# Minibinder substitutions against a Levilactobacillus brevis DUF5626 protein

The binder covered a surface made mostly of β-strands on the target, a DUF5626 domain-containing protein from Levilactobacillus brevis. In the starting model, each of the binder's two strands paired with a target strand, one near the N-terminus of the target sequence and one at its C-terminus. All structures and binding effects described here came from calculation, with no laboratory measurement.

Target sequence: MAHSSALSWSASYTIVTSGNKIKNVSNIKVSTRLGAITKKYMVKDSASKVTLHLTRSIGAVKYQAALSAHMQKGKLYVTFT

Starting binder, 71 residues: MSGSMTFEFDEETLEKINRKIAKEEGEEPPKPANPDEKVYKFKIIAPPSGSKEAQKAAIAAQIAAQAKAEE

Predicted complex (target, then binder):
């Protein structure tokens, strides 16, 4: 596990939209090749935006990330933090 | 590390990404319950630690490659 891709993590989820509103979020999956996912939760920021928050631990070090989906003007904006 | 990275997707690109993910993971896209609803599934594979600009570029290339595979 010394390859650079071995330190990566992945996240996926499914949203159901109607116009610019997010009606449902399901099928949330988060994984990491190294360490463990110690915290994972979805927040509905508004009627049109949801954010998946996660914490990844590798040894004693914690990494925090967020993956947001925002419907605006009929387009999906995905934000990674 | 400053700021977030935002990627804009139109519906056509998202549908291509949905099909690619379904093929690779063996999962079918879920069907909307109503005709005016749309379903989007997406997957982000974050690269190893580095600058946020390097991570953003890698994620953008990953998404573009997913869409290109359907064309």
């Amino acid at each position: 596990m010394a390859h650079s891709s071995a330190l990566s993590w992945s996240a996926s989820y499914t949203i159901v939209t109607s116009g610019n509103k997010i009606k449902n979020v399901s099928n949330i999956k988060v994984s990491t090749r190294l360490g463990a996912i110690t915290k994972k939760y979805m927040v509905k920021d508004s009627a049109s935006k949801v954010t998946l928050h996660l914490t990844r631990s590798i040894g004693a070090v914690k990494y925090q990330a967020a993956l947001s989906a925002h419907m605006q003007k009929g387009k999906l904006y995905v934000t990674f933090t | 590390m400053s700021g977030s990275m935002t990627f804009e997707f139109d519906e056509e690109t998202l549908e291509k990404i949905n099909r690619k993910i379904a093929k690779e993971e063996g999962e079918e896209p879920p069907k909307p319950a109503n005709p005016d609803e749309k379903v989007y599934k997406f997957k982000i594979i974050a690269p190893p630690s580095g600058s946020k600009e390097a991570q953003k570029a890698a994620i953008a290339a990953q998404i573009a490659a997913q869409a290109k595979a359907e064309e």

Each mutant was made from the running best, initially the starting binder, and compared with it. Target residues are labelled as such, and all others belong to the binder.

Mutant 1. P30N replaced a loop proline that rested against target T14. Predicted binding was essentially unchanged, and the starting binder remained the running best. The complex could not be modelled with confidence, so the contacts of the asparagine were unknown.

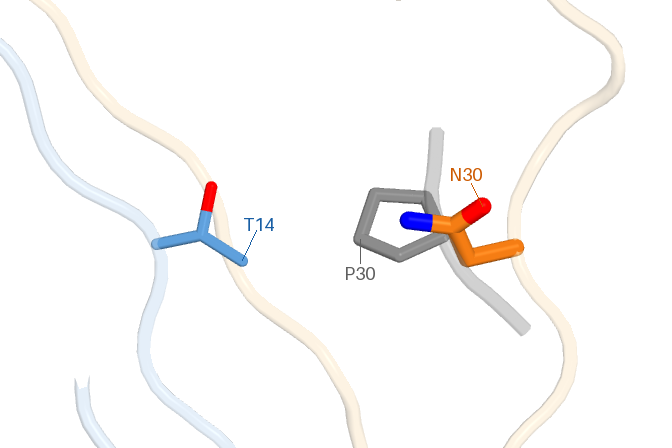
P30N beside target T14, with the old side chain gray, the new one orange and the target blue. Each close-up shows one of several predicted models, with close polar atoms joined by dashes; the discussion ignores those that don't recur across predictions.

Mutant 2. E8H+F42A+A46L altered both strands. E8, in the first, lay against target K75 and Y77 and formed a salt bridge with that lysine. In the second, F42 touched target Y13, L67, A69, L76 and V78, and A46 sat against target W9. The mutant was predicted to bind worse and was dropped. It gave no reliable pose. Removing most of a large hydrophobic side chain at 42 may have hurt, but the substitutions could not be separated.

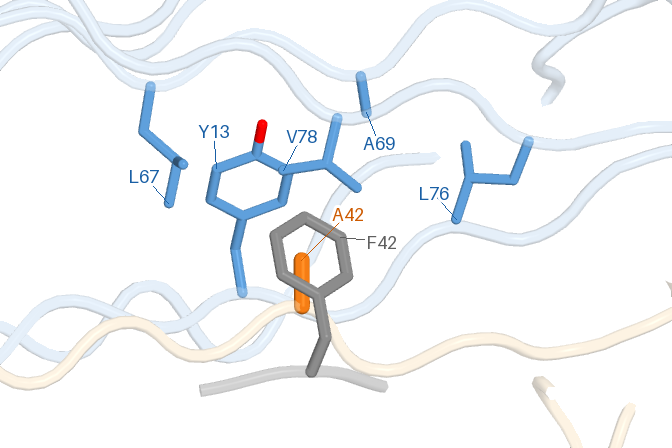
F42A with target Y13, L67, A69, L76 and V78.

Mutant 3. G3N+A46F+A58I changed a loop glycine that grazed target T81, the alanine against target W9, and a second-helix alanine with no steady target contact. It scored about level with the running best and was not kept. N3 brushed target F80 and T81, I58 made no lasting contact, and F46 reached target W9, S10, A11 and F80. There was evidently room for a ring at 46, though the combination gained nothing.

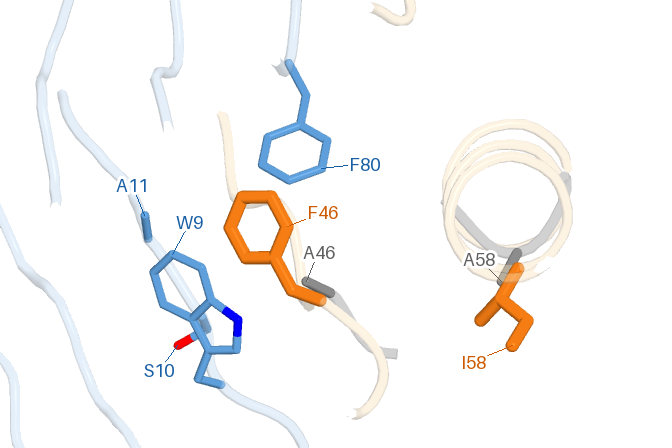
A46F and A58I with target W9, S10, A11 and F80.

Mutant 4. G3N+P48G changed the glycine near target T81 and a proline just past the second strand that leaned on target S4, S5 and L7. Predicted binding improved, and this became the running best. N3 again brushed target F80 and T81, while G48 only skimmed target L7, S8 and R56. Proline restricts the backbone and lacks an amide hydrogen, so removing it may have helped the strand end settle, although P48G was not tested alone.

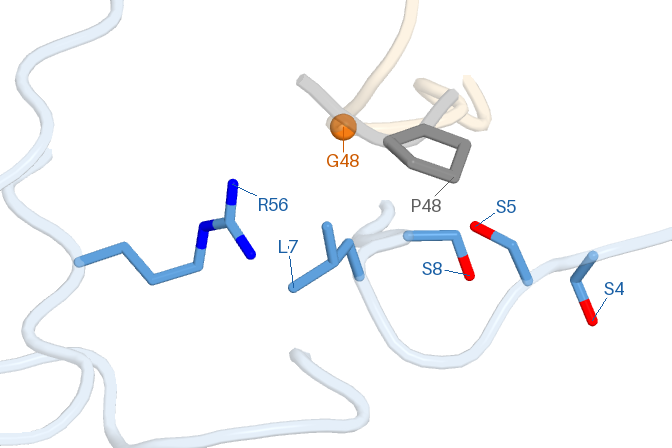
P48G with target S4, S5, L7, S8 and R56.

Mutant 5. M5I replaced a first-strand methionine that touched target F80 and hydrogen-bonded to its backbone. Predicted binding was about the same, and mutant 4 stayed the running best. Isoleucine kept both interactions, suggesting that either hydrophobic side chain could serve. Elsewhere, the G48 backbone gained hydrogen bonds to target L7 and R56.

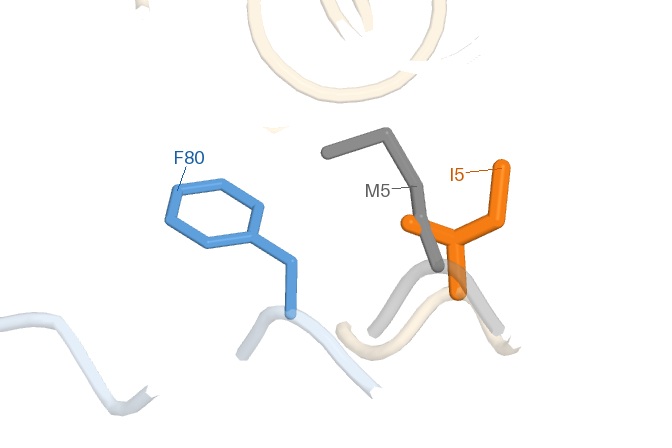
M5I beside target F80.

Mutant 6. K38I+P47K altered both ends of the second strand. K38 paired with the backbone of target T17, and the P47 backbone hydrogen-bonded to target S5 and S8. This was a poorer predicted binder and was discarded. Its pose was too uncertain to show which substitution mattered or why.

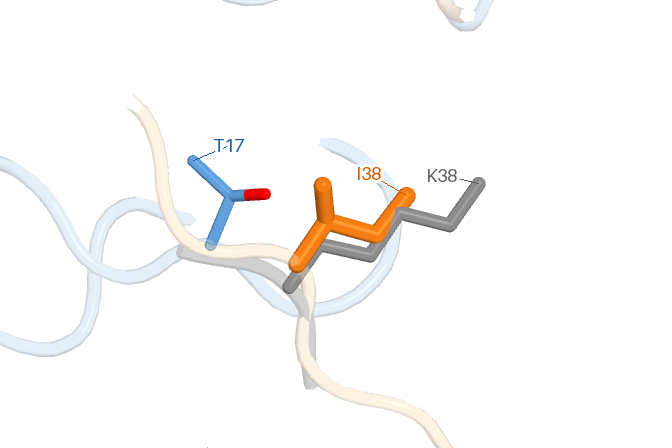
K38I beside target T17.

Mutant 7. V39K+P47Y replaced a second-strand valine in light contact with target T14, I15 and V16, and the proline bonded to target S5 and S8. It scored below the running best and was set aside. The pose shifted, placing K39 against target S18 and Y47 against target S10. K38 now paired with target G19 and Y40 with target T17, while D36 and E37 lost contacts with target S18 and V16, respectively. The strand appeared to have slipped into a less favorable register.

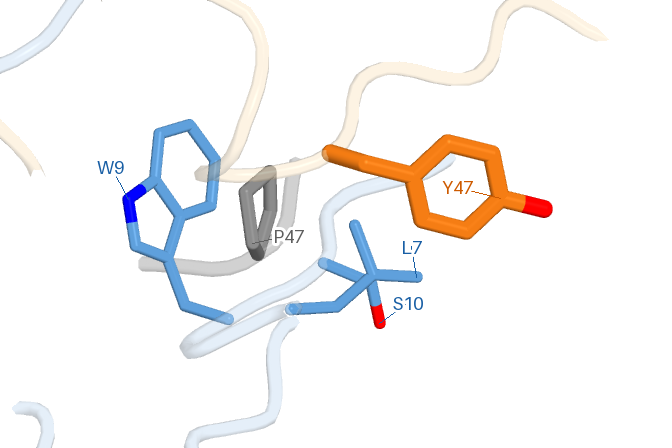
P47Y with target L7, W9 and S10, the old binder laid onto the new pose.

Mutant 8. V39A+I45F changed second-strand residues with only slight contacts, V39 to target T14, I15 and V16, and I45 to target W9 and S10. Predicted binding hardly moved, and neither substitution was kept. A39 stayed marginal, and F45 lay against target S8 and S10. Small polar serines probably offered little to an aromatic ring.

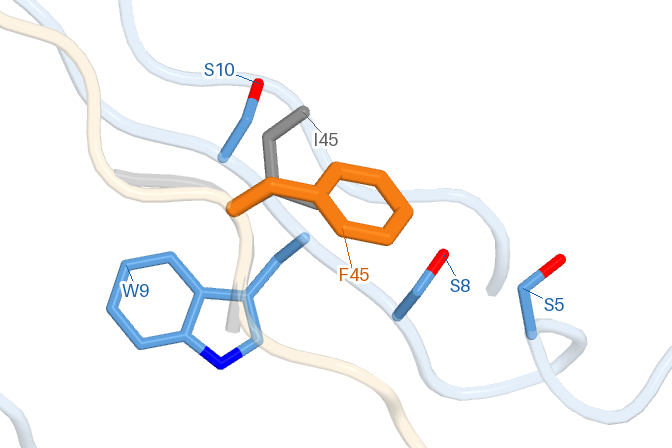
I45F with target S5, S8, W9 and S10.

Mutant 9. M5I+F9L+F42L changed the methionine against target F80, a first-strand phenylalanine against target V78, and the phenylalanine among target Y13, L67, A69, L76 and V78. The mutant was predicted to bind far better and became the running best. All three positions kept their backbone pairing, and I5 still touched target F80. L9 lost the contact with target V78, and L42 touched only target Y13, L76 and V78. Meanwhile, I44 gained target W9 and F80, and the G48 backbone bonded to target R56. Smaller side chains may have let the binder seat more closely. M5I alone had been neutral, which pointed toward the leucines without distinguishing them.

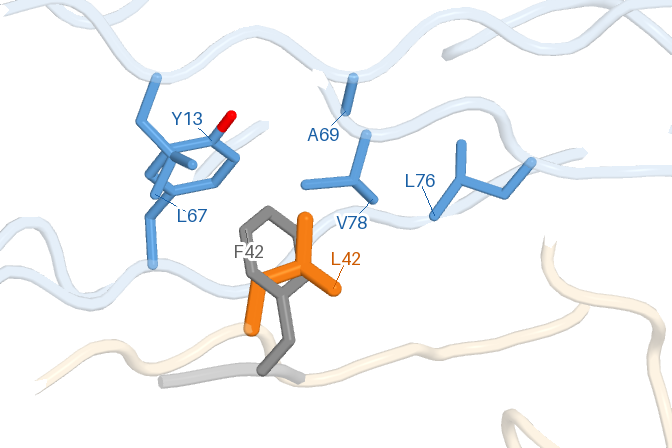
F42L with target Y13, L67, A69, L76 and V78.

Mutant 10. F7I replaced a first-strand phenylalanine paired with the backbone of target V78. Predicted binding was reduced, so F7 was retained. The pairing survived and E8 gained a hydrogen bond to target Y77, but K52 and Q55 in the second helix lost contact with target F80. The ring may have supported the packing that held this helix against the target.

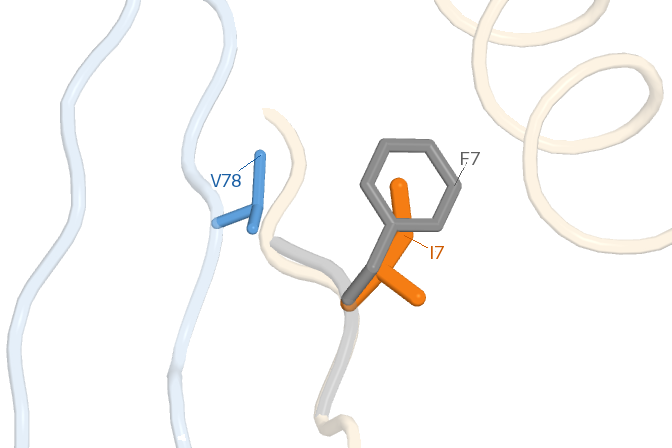
F7I beside target V78.

Mutant 11. G48A added a methyl group to the loop glycine, whose backbone hydrogen-bonded to target S8 and R56. This was a better predicted binder and took over as the running best. A48 paired with the backbone of target L7, kept the bond to target R56, and nestled against target L7, S8 and L34. I44 also gained contact with target A11. Alanine plausibly supplied nonpolar contact that glycine lacked while keeping the amide hydrogen that proline lacked.

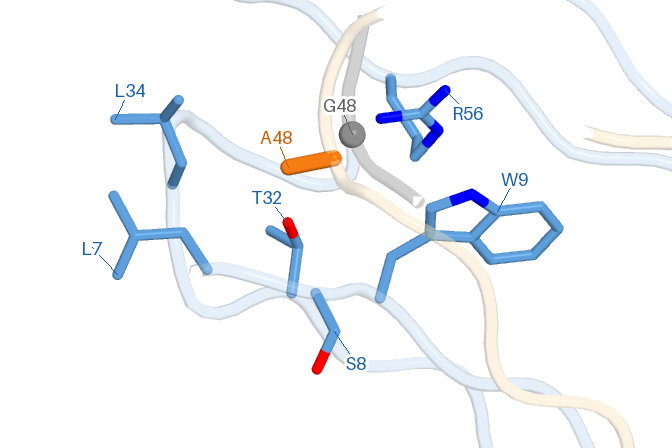
G48A with target L7, S8, W9, T32, L34 and R56.

Mutant 12. F7M+A46V changed the phenylalanine now resting on target V78 and the alanine against target W9. It was predicted to bind worse and was not carried forward. Both new residues kept those contacts, and V46 added target F80. However, I5 lost its side-chain contact with target F80, and I44 lost those with target W9 and A11. Either substitution could have unsettled the neighboring packing.

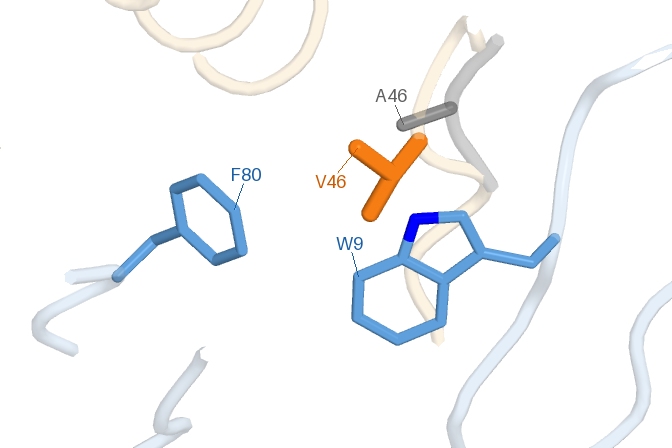
A46V with target W9 and F80.

Mutant 13. E8L+L42E replaced the glutamate salt-bridged to target K75 and the leucine against target Y13, L76 and V78. The mutant scored far below the running best and was dropped. No trustworthy pose emerged. Burying a carboxylate among hydrophobic side chains would be expected to be costly, though E8L may have contributed.

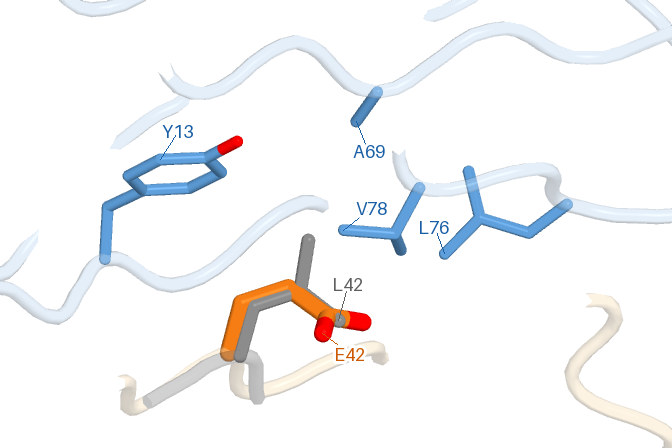
L42E with target Y13, A69, L76 and V78.

Mutant 14. T6M+Y40S+I45M altered three strand residues. T6 touched target Y77 and hydrogen-bonded to target T79, Y40 covered target I15 and T17, and I45 grazed target S8, W9 and S10. Predicted binding fell, and mutant 11 remained the running best. M6 kept the contact with target Y77 but lost the hydrogen bond, S40 kept only its backbone pairing with target I15, and M45 lay against target S8 and S10. The losses at 6 and 40 were both plausible causes.

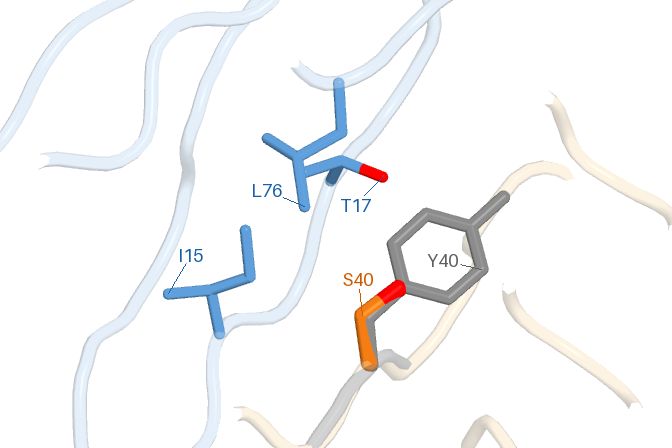
Y40S with target I15, T17 and L76.

Mutant 15. E8P+L9F+A64E changed the glutamate against target K75 and Y77, the leucine now touching target V78, and a second-helix alanine without steady target contact. It was a much poorer predicted binder and was discarded. P8 touched target Y77 but lost target K75, F9 kept the leucine's contacts, and E64 stayed clear of the target. K41 also came near the like-charged target K29. Proline suits the middle of a strand poorly and was a likely cause, but its effect was not isolated.

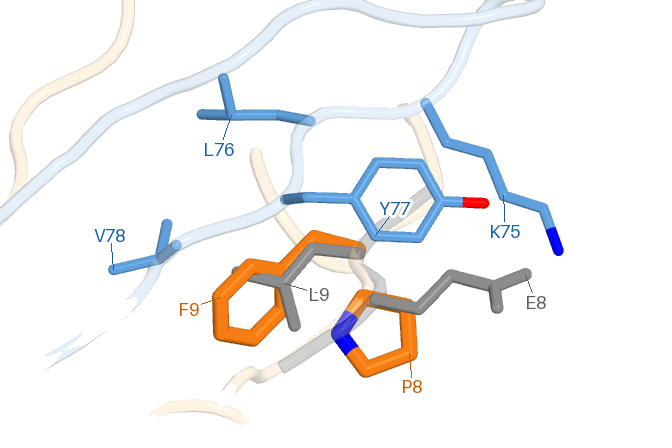
L9F and E8P with target K75, L76, Y77 and V78.

Mutant 16. I5M+F7M+A46S replaced the residues lying against target F80, V78 and W9, respectively. Predicted binding was greatly reduced, and none was kept. M5 and M7 retained only their backbone pairing, while S46 still touched target W9. E8 gained a hydrogen bond to target Y77, but A48 lost contact with target S8 and L34 and its bond to target R56. The combination seemed to loosen packing along both strands.

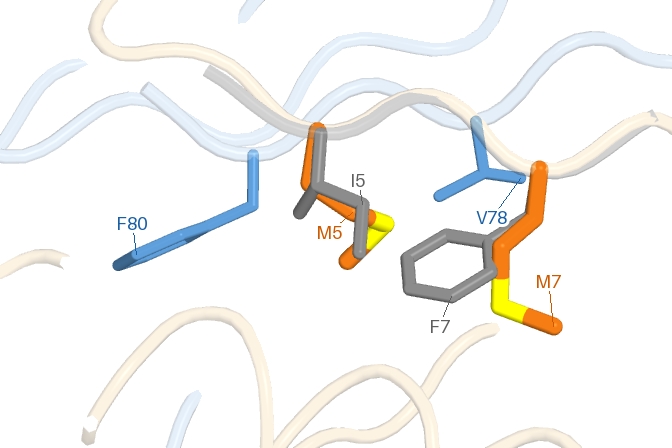
I5M and F7M with target V78 and F80.

Mutant 17. L42F restored the starting residue where leucine touched target Y13, L76 and V78. The mutant was predicted to bind far worse, so L42 stayed. The ring regained target L67 and A69, and K41 again approached target K29. Phenylalanine thus touched more of the target yet fared worse, perhaps because it crowded the site. This single reversal suggested that F42L had supplied much of the gain in mutant 9.

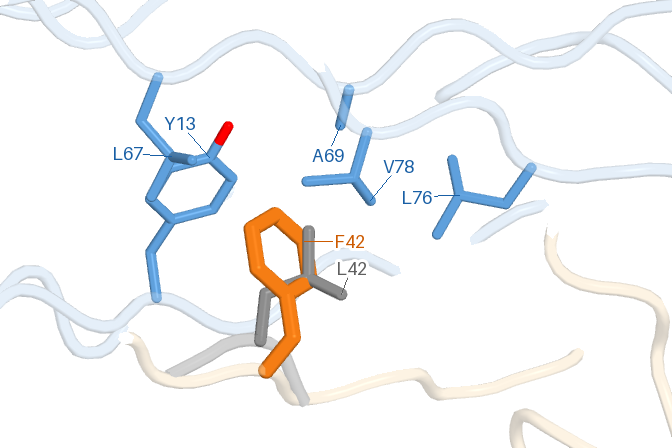
L42F with target Y13, L67, A69, L76 and V78.

Mutant 18. E8Q removed the charge from the glutamate that touched target K75 and Y77 and formed a salt bridge with the lysine. Predicted binding was effectively unchanged, and E8 was kept. Glutamine touched both residues without the salt bridge, implying that the charge contributed little.

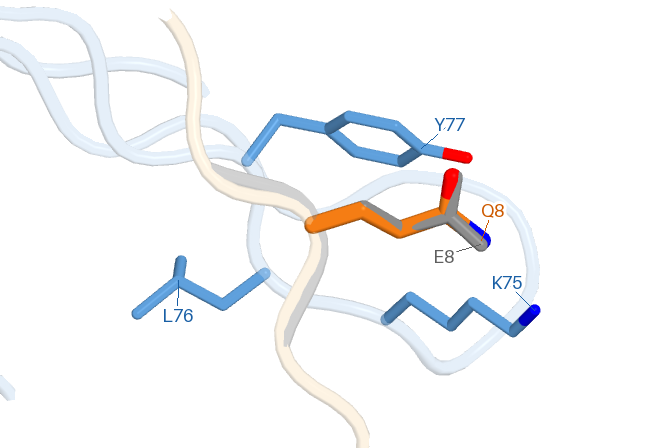
E8Q with target K75, L76 and Y77.

The best design overall was mutant 11, which carried G3N+M5I+F9L+F42L+P48A relative to the start. It was predicted to bind far better than the starting binder, and its interface was modelled with confidence.

Final binder: MSNSITFELDEETLEKINRKIAKEEGEEPPKPANPDEKVYKLKIIAPASGSKEAQKAAIAAQIAAQAKAEE

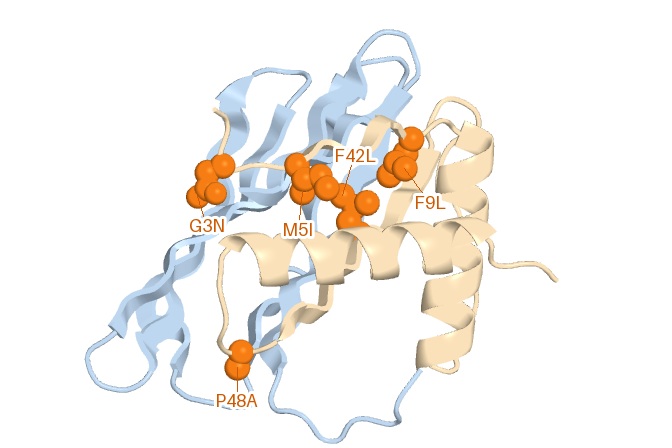
The whole final complex, with the target pale blue, the binder pale orange and side chains that differ from the start as orange spheres.

Against this target, the predictions favored two strands held in register. Binder positions 5, 7 and 9 paired with target F80, V78 and L76, and positions 38 to 48 ran alongside target T17 to L7. Hydrophobic side chains filled the space between, with I44 against target W9, A11, L67 and F80, and the second helix also covering target F80.

The clearest preferences were for a medium-sized aliphatic side chain, leucine, at 42, an aromatic ring at 7, and alanine at 48, which offered both a backbone amide and a small nonpolar group. Position 5 accepted methionine or isoleucine, and position 8 glutamate or glutamine. Support for keeping T6, L9, Y40 and P47 was weaker because they were changed only in combinations.

The predictions argued against phenylalanine at 42 and isoleucine at 7. Less directly, they disfavored alanine or a negative charge at 42, methionine at 7, and proline at 8 or 48. Mutants that added bulk at 45 or 46 showed no predicted gain, even when they touched more of the target.